The target is a bacterial ferredoxin: MPKLNFATSGKVLEVPENSNILRMSLRFDGELPNRCGGGVCGSCVCKIEEGTVDHIKVQERRKLGEEWLSKGYRLGCQAFINDEDVTISWNEEVTEEVKKRKLDHPKKKVTTTP

The starting binder is a nanobody, numbered sequentially along its chain: DVQLVESGGGLVQPGGSLRLSCAASGDISSFYAMGWYRQAPGKQRELVATIFDNGRLLYADSVKGRFTISRDNAKNTVYLQMNSLRPEDTAVYYCNAVDTSYGIRGYTYWGQGTLVTVSS

In silico complex, binder last:
């Protein structure tokens, strides 16, 4: 079973493949900050320090934007581990900046389809 | 039961260096990870550096290139070499160690902390 390392709290868990990062934190007291669980508030933002996680979700593109995604940040409520060990970290300053960030809204287009 | 004791903190001018030591009461070669954390007044504890059992290293972005974590298994000690210190590095520094041999949940040991003050 892969290990999920909540490096900021210093806690490490063996977890099933395809486990959600925030759900594991809540279940095993990983201490990842959180609020909404739905990819809107940004409280669960974390940096993927080691390992790989699944694909970036629409909610993450909206809340984190390219600014944070390009630096390796994900929302813990939206990210799932694969089959390898993952290490994540977080800090208060980044979390507060992400929480303040306005959602990126895709431009609405009136599409006239033939 | 493992005990961790930090030492090497003190007062230093900006641009200076300090070396922190974390002495363990037991064999450190079996831990999954050992690390350094810091907590400044009014702030949450944050990760500074981690050394894993496979030798990989992890650093917070704020300290990359300035701090170096290392271990000496024969002395059961982990070090943090801190160079180019800045006033924002002022904090109590804590050592920890994570043992994952007990099943799903790892067990984490914490030291008492050592104060680092960077001030002109």
């Amino acid at each position: 079973m892969p290990k999920l390392n909540f490096a900021t709290s210093g806690k490490v868990l063996e977890v099933p493949e395809n486990s959600n990062i925030l759900r594991m934190s809540l279940r095993f007291d990983g201490e990842l900050p959180n609020r909404c669980g739905g990819g809107v508030c940004g409280s669960c933002v974390c940096k993927i320090e080691e390992g790989t996680v699944d694909h970036i979700k629409v909610q993450e593109r909206r809340k984190l934007g390219e600014e944070w995604l390009s630096k390796g940040y994900r929302l813990g409520c939206q990210a799932f581990i694969n089959d390898e060990d993952v290490t994540i970290s977080w800090n208060e300053e980044v979390t507060e900046e992400v929480k303040k960030r306005k959602l990126d809204h895709p431009k609405k287009k009136v599409t006239t389809t033939p | 039961d493992v005990q961790l004791v930090e030492s090497g903190g003190g007062l230093v001018q900006p641009g200076g260096s300090l070396r922190l030591s974390c002495a363990a009461s037991g064999d450190i070669s079996s831990f999954y990870a050992m690390g350094w954390y810091r907590q400044a007044p009014g702030k949450q504890r944050e990760l500074v550096a981690t050394i894993f059992d496979n030798g990989r290293l992890l650093y917070a972005d704020s300290v990359k290139g300035r701090f170096t974590i290392s271990r000496d298994n024969a002395k059961n000690t982990v070090y943090l070499q801190m160079n180019s210190l800045r006033p924002e590095d002022t904090a109590v520094y804590y050592c920890n160690a994570v043992d994952t041999s007990y099943g799903i949940r790892g067990y984490t040991y914490w030291g008492q902390g050592t104060l680092v003050t960077v001030s002109s």

Every structure and every effect on binding described here comes from computation, not from experiment.

## Mutant 1: Ala33Val, Arg56Gln, Arg105Met

In the starting nanobody, Ala33 in CDR1 has no steady contact, Arg56 in CDR2 forms a salt bridge with target Glu50, and Arg105 in CDR3 rests against target Phe28. With all three replaced, the binder is predicted to be looser, so the starting design remains the current lead. The model cannot place this mutant reliably. Losing the salt bridge could contribute, but the substitutions cannot be judged separately.

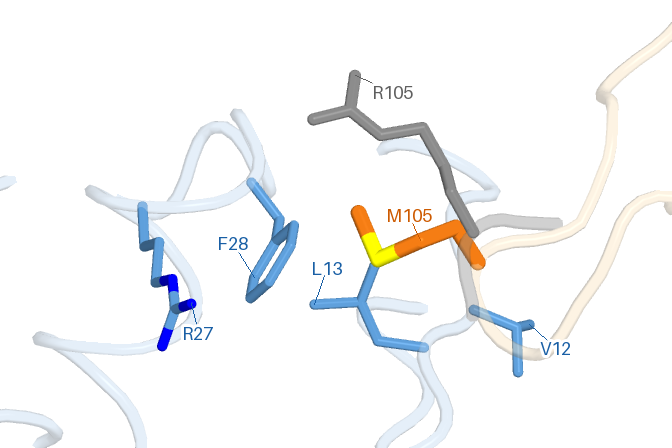
Arg105Met, overlaid on the earlier pose near target Val12, Leu13, Arg27 and Phe28, with the old side chain gray, the new one orange and target residues blue. In every panel, a dashed line is a polar contact in that particular model; the discussion ignores those that don't recur across predictions.

## Mutant 2: Thr100Val

Thr100 in CDR3 packs against target Lys3 and Val12. With valine in its place, predicted binding falls sharply, and the lead is unchanged. No trustworthy pose emerges. Valine has nearly the shape of threonine, so I suspect the hydroxyl matters, perhaps to the loop's conformation, though the contacts do not show how.

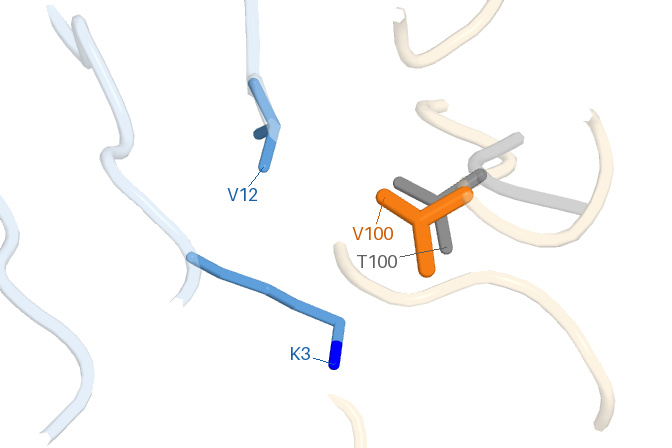
Thr100Val beside target Lys3 and Val12.

## Mutant 3: Val98His

Val98, also in CDR3, makes a hydrophobic contact with target Val12. The histidine mutant's modelled grip is far looser, and we keep valine. Its placement is uncertain, but a larger, polar ring plausibly fits badly where two small aliphatic side chains met.

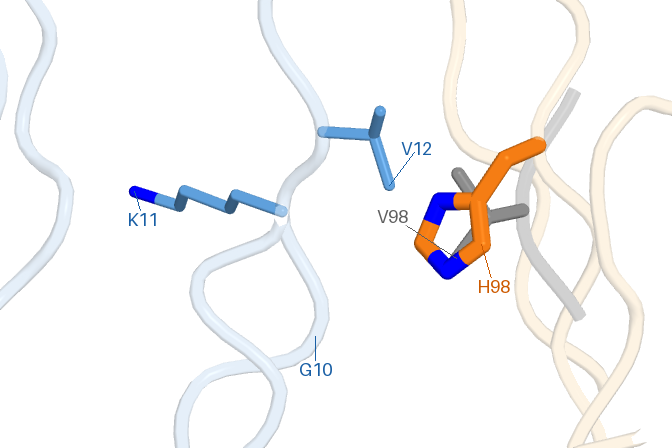
Val98His with target Gly10, Lys11 and Val12.

## Mutant 4: Ala33Val, Arg105Met, Thr108Asn

Ala33 has no regular partner, Arg105 lies on target Phe28, and Thr108 in CDR3 hydrogen-bonds to the backbone of target Gly10. With these substitutions the binder is expected to grip better, and it becomes the current lead.

Val33 grazes target Val12, Asn108 lightly touches Gly10, and Met105 reaches target Leu13 as well as Phe28. Methionine is a reasonable match for that hydrophobic patch, but the gain belongs to the set. The only difference from mutant 1 is that this one keeps Arg56 and carries Asn108.

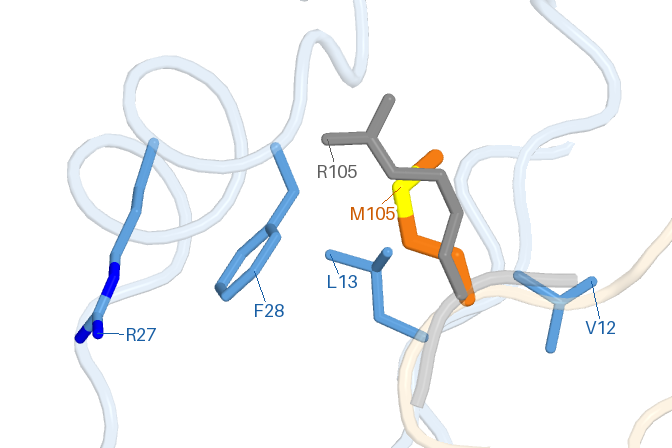
Arg105Met among target Val12, Leu13, Arg27 and Phe28.

## Mutant 5: Leu57Pro

Leu57 in CDR2 only brushes target Glu50. The proline mutant is predicted to be tighter and takes over as lead. Pro57 has no steady contact with the target, so contacts do not explain the gain. Proline restricts the backbone and may hold CDR2 in a useful shape.

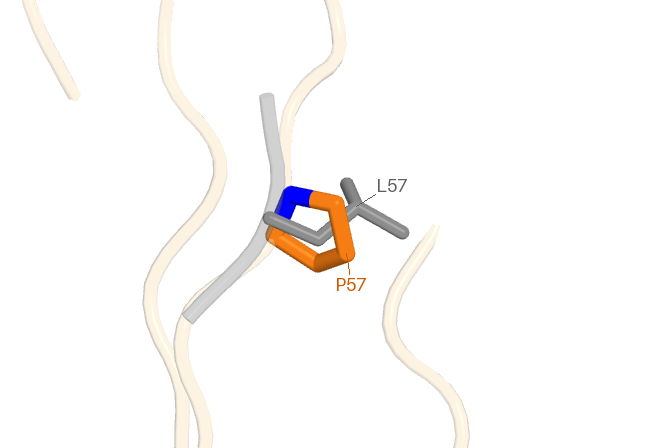
Leu57Pro, with no target residue close enough to draw.

## Mutant 6: Arg56Gln

Arg56 both packs against target Glu50 and forms a salt bridge with it. With glutamine alone substituted, computed binding stays about level, and the lead keeps arginine. The nanobody docks differently, however, with Gln56 just reaching target Leu26. The tie therefore does not show that the salt bridge is dispensable in the original pose.

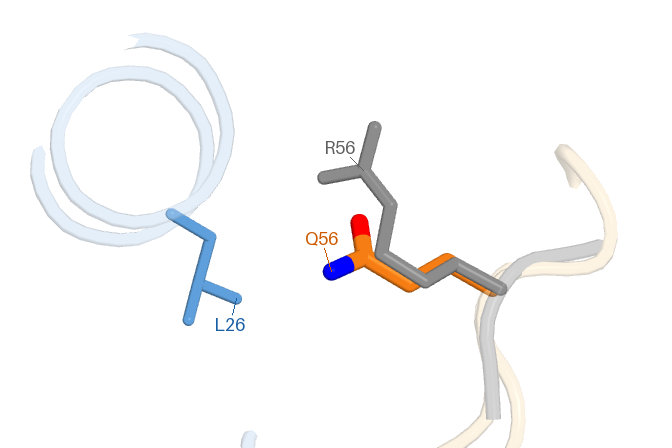
Arg56Gln near target Leu26, with the earlier binder overlaid on the mutant's pose.

## Mutant 7: Val33Arg, Phe52Tyr, Gly106Glu

Val33 skims target Val12, Phe52 in CDR2 packs against target Thr87, and Gly106 in CDR3 makes a backbone-to-backbone hydrogen bond with Val12. This mutant's predicted grip is much looser than the lead's, and it is set aside.

There is no dependable pose to inspect. All three side chains grow, and two bring charge close to Val12. Crowding the backbone pairing at Gly106 is one possibility, but any of the three could be responsible.

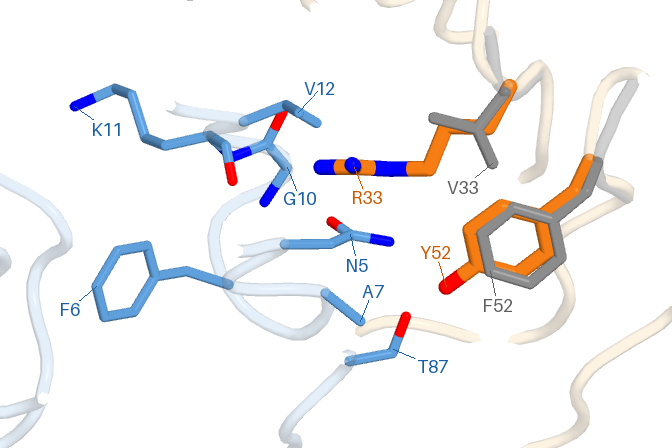
Val33Arg and Phe52Tyr, overlaid on the earlier pose near target Asn5, Val12 and Thr87.

## Mutant 8: Phe52Leu

Here the ring of Phe52, lying against target Thr87, gives way to a smaller aliphatic side chain. The binder is modelled to grip better, and this is the new lead. Leu52 makes only light contact with target Asn5, Glu50 and Thr87, while binder Tyr32 gains packing against target Asp85. Less bulk at 52 may let CDR1 settle more closely.

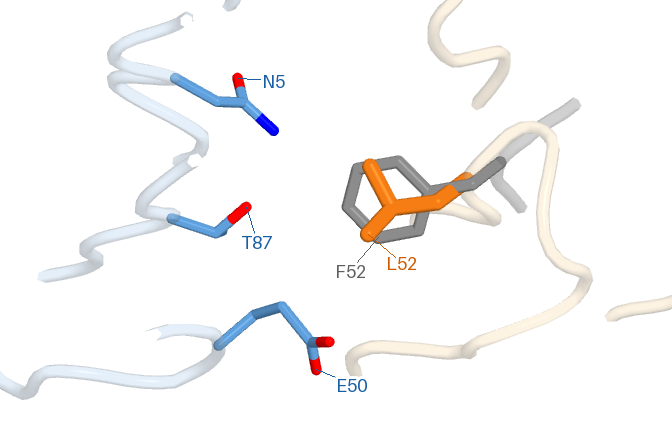
Phe52Leu with target Asn5, Glu50 and Thr87.

## Mutant 9: Met105Arg

Met105 covers target Leu13 and Phe28, and this substitution restores the starting residue. The mutant is predicted to be on par with the current lead, which keeps methionine. Arg105 retains Phe28 but loses Leu13. Apparently either long, flexible side chain can serve, and methionine may have contributed little to the gain in mutant 4.

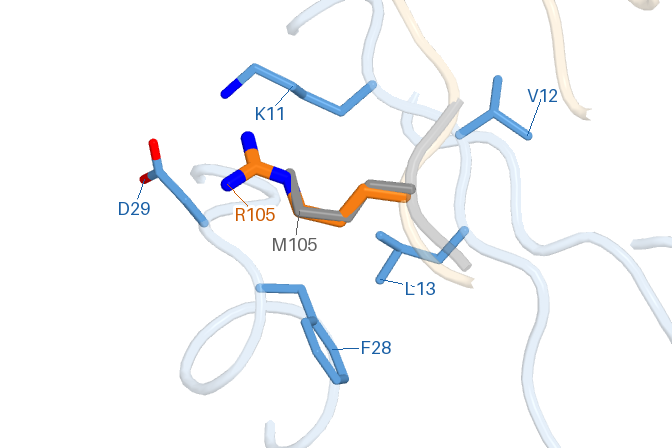
Met105Arg near target Leu13, Phe28 and Asp29.

## Mutant 10: Thr100Asn, Ile104Leu, Met105Tyr

All three positions are in CDR3. Thr100 sits against target Lys3 and Val12, Ile104 pairs its backbone with target Glu14 and touches Phe28, and Met105 lies on target Leu13 and Phe28. With these replaced, expected binding drops steeply, and the lead stands.

Leu104 and Tyr105 preserve their predecessors' contacts. Asn100, though, loses Val12 and hardly reaches Lys3, and binder Tyr32 loses its hydrogen bond and packing with target Asp85. Position 100 is my main suspect, given mutant 2, although it is not isolated here.

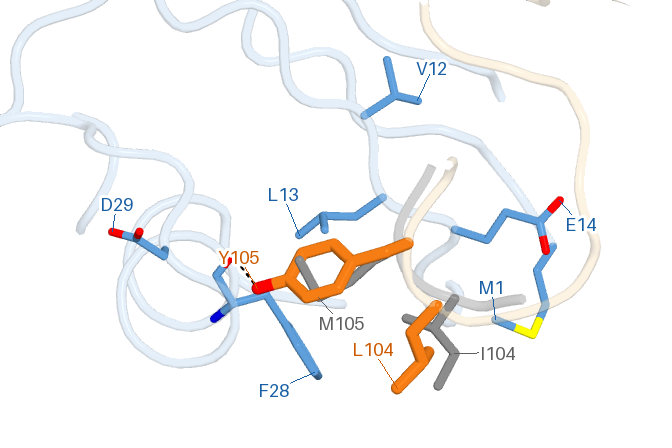
Ile104Leu and Met105Tyr near target Leu13, Glu14 and Phe28.

## Mutant 11: Tyr32Asn, Leu58Val, Gly103Ser

Tyr32 in CDR1 packs against target Lys3, Val12 and Asp85 and hydrogen-bonds to Asp85. Leu58 in CDR2 leans on target Glu49, and Gly103 in CDR3 grazes target Glu14. The mutant's computed grip is far weaker, so none of this is carried forward. The model finds no convincing placement. Tyr32 had the most contact to lose, but the other substitutions may also hurt.

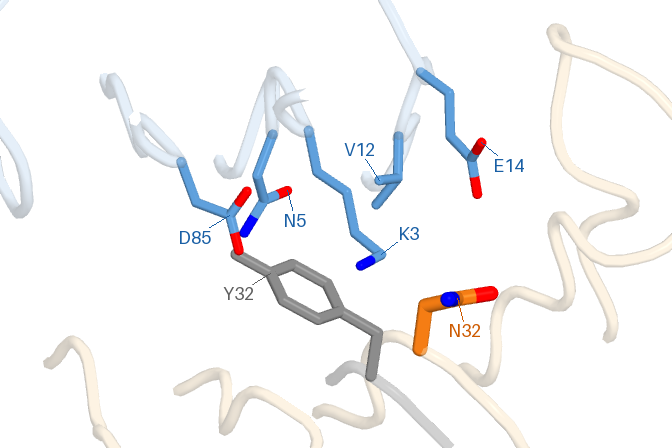
Tyr32Asn near target Lys3, Val12 and Asp85.

## Mutant 12: Leu52Phe, Pro57Leu, Asn108Thr

These substitutions restore three starting residues. In the current lead, Leu52 lightly touches target Asn5, Glu50 and Thr87, Pro57 has no steady partner, and Asn108 now hydrogen-bonds to the backbone of target Gly10. The binder is predicted to grip much worse, and the lead is retained.

Local contacts change little: Phe52 touches the same residues, Leu57 brushes Glu50, and Thr108 keeps the hydrogen bond. Elsewhere, binder Tyr37 gains packing on target Thr8, while Tyr32 loses its packing on Asp85. The result agrees with the separate gains from Pro57 and Leu52, but leaves the value of Asn108 unresolved.

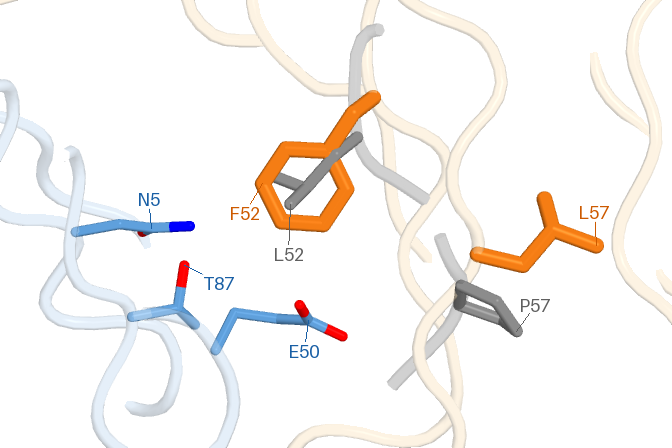
Leu52Phe and Pro57Leu, shown with target Asn5, Glu50 and Thr87.

## Mutant 13: Leu58Arg, Asn96Asp, Thr100Tyr

Leu58 packs against target Glu49, Asn96 at the base of CDR3 just reaches target Gly10, and Thr100 contacts target Lys3 and Val12. This mutant is expected to be far looser than the lead and is dropped.

Arginine near Glu49 looks attractive on paper, but no reliable pose shows whether they pair. Tyrosine may be too large for position 100, where every replacement tried has accompanied a large predicted loss.

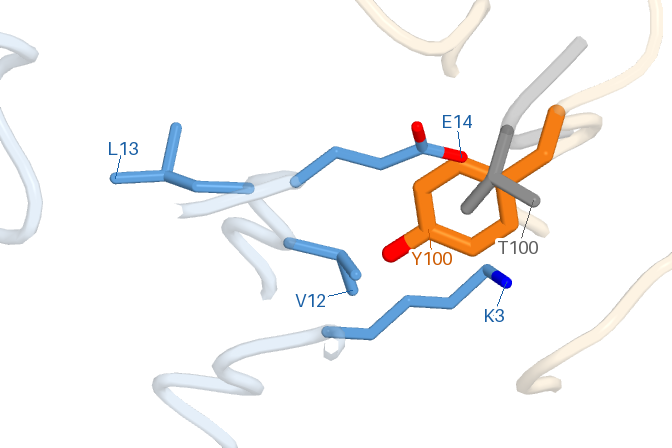
Thr100Tyr, overlaid on the earlier pose near target Lys3, Val12, Leu13 and Glu14.

## Mutant 14: Leu52Lys

Leu52 sits loosely among target Asn5, Glu50 and Thr87. With lysine there, predicted binding holds about level, and leucine stays in the lead. Lys52 packs against Glu50 and forms a salt bridge with it, but binder Tyr32 loses its packing on target Asp85. The two effects may cancel, and an exposed salt bridge often yields little once the cost of shedding water is paid.

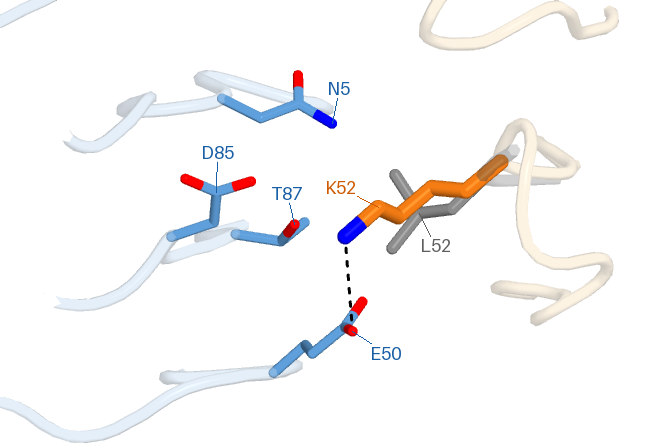
Leu52Lys with target Asn5, Glu50, Asp85 and Thr87.

## Mutant 15: Tyr32Asn

This time the only residue replaced is Tyr32, which spans target Lys3, Val12 and Asp85. The modelled grip is far looser, so the lead keeps tyrosine. Asn32 still touches Lys3 but loses Val12 and Asp85, including the hydrogen bond. It is presumably too short to replace a ring that both packs and positions a hydroxyl. This substitution alone could account for mutant 11.

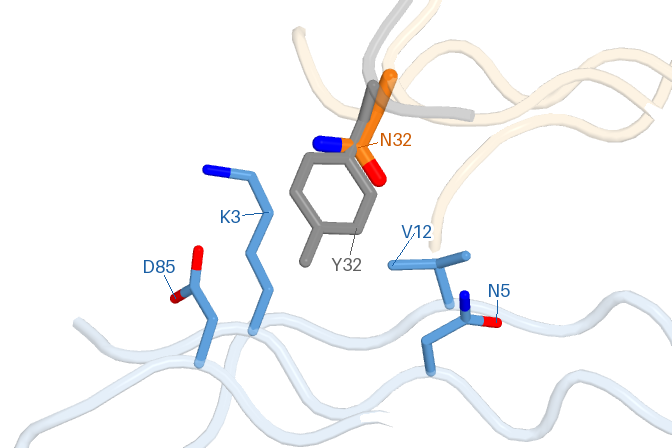
Tyr32Asn with target Lys3, Asn5, Val12 and Asp85.

## Mutant 16: Ser30Arg, Asn54Arg, Arg56Gln

Neither Ser30 in CDR1 nor Asn54 in CDR2 contacts the target steadily, while Arg56 holds the salt bridge to target Glu50. With these substitutions the binder is predicted to grip better, and it becomes the lead.

Arg54 takes over the salt bridge and packs against Glu50, Gln56 also packs there, and Arg30 finds no steady partner. Position 54 may offer a better approach to the carboxylate, though neither new arginine was tried alone.

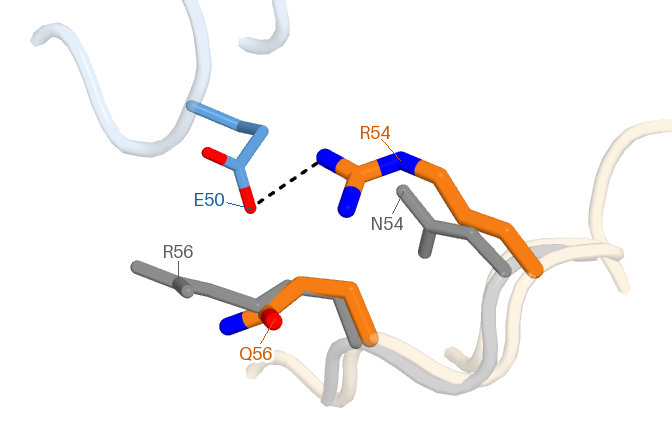
Arg56Gln and Asn54Arg around target Glu50.

## What this ferredoxin wants from a binder

Mutant 16 is the best design overall, with a confidently modelled interface and much stronger predicted binding than the start. It carries Ser30Arg, Ala33Val, Phe52Leu, Asn54Arg, Arg56Gln, Leu57Pro, Arg105Met and Thr108Asn.

Its sequence is: DVQLVESGGGLVQPGGSLRLSCAASGDISRFYVMGWYRQAPGKQRELVATILDRGQPLYADSVKGRFTISRDNAKNTVYLQMNSLRPEDTAVYYCNAVDTSYGIMGYNYWGQGTLVTVSS

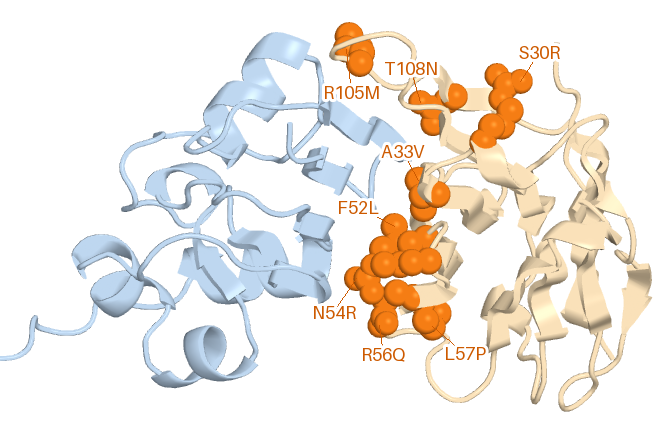
The final complex, with the target pale blue, the binder pale orange and the side chains that differ from the start as orange spheres.

The predictions favor preserving the cluster around target Lys3 and Val12. The binder needs tyrosine at 32, which also reaches target Asp85, a small hydrophobic residue such as valine at 98, and threonine at 100. Alongside them, the backbones of binder Ile104 and Gly106 pair with target Glu14 and Val12, while Asn108 and framework Tyr37 hydrogen-bond to the target backbone at Gly10 and Ala7. Target Phe28 accepts a long, flexible side chain from binder position 105, either methionine or arginine.

In CDR2, the predictions favor leucine or lysine over an aromatic ring at 52, and proline at 57. Every lead offers an arginine to target Glu50, from binder position 56 or 54, and keeps Leu58 against target Glu49. Adding another positive charge for Glu50 at 52 brings no predicted gain.

The changes to avoid, on these predictions, are shortening Tyr32, putting a bulky polar ring at 98, and replacing Thr100, even with a residue of the same shape. Large charged side chains at 33 and 106 are also suspect, although they were only tried together in a triple mutant.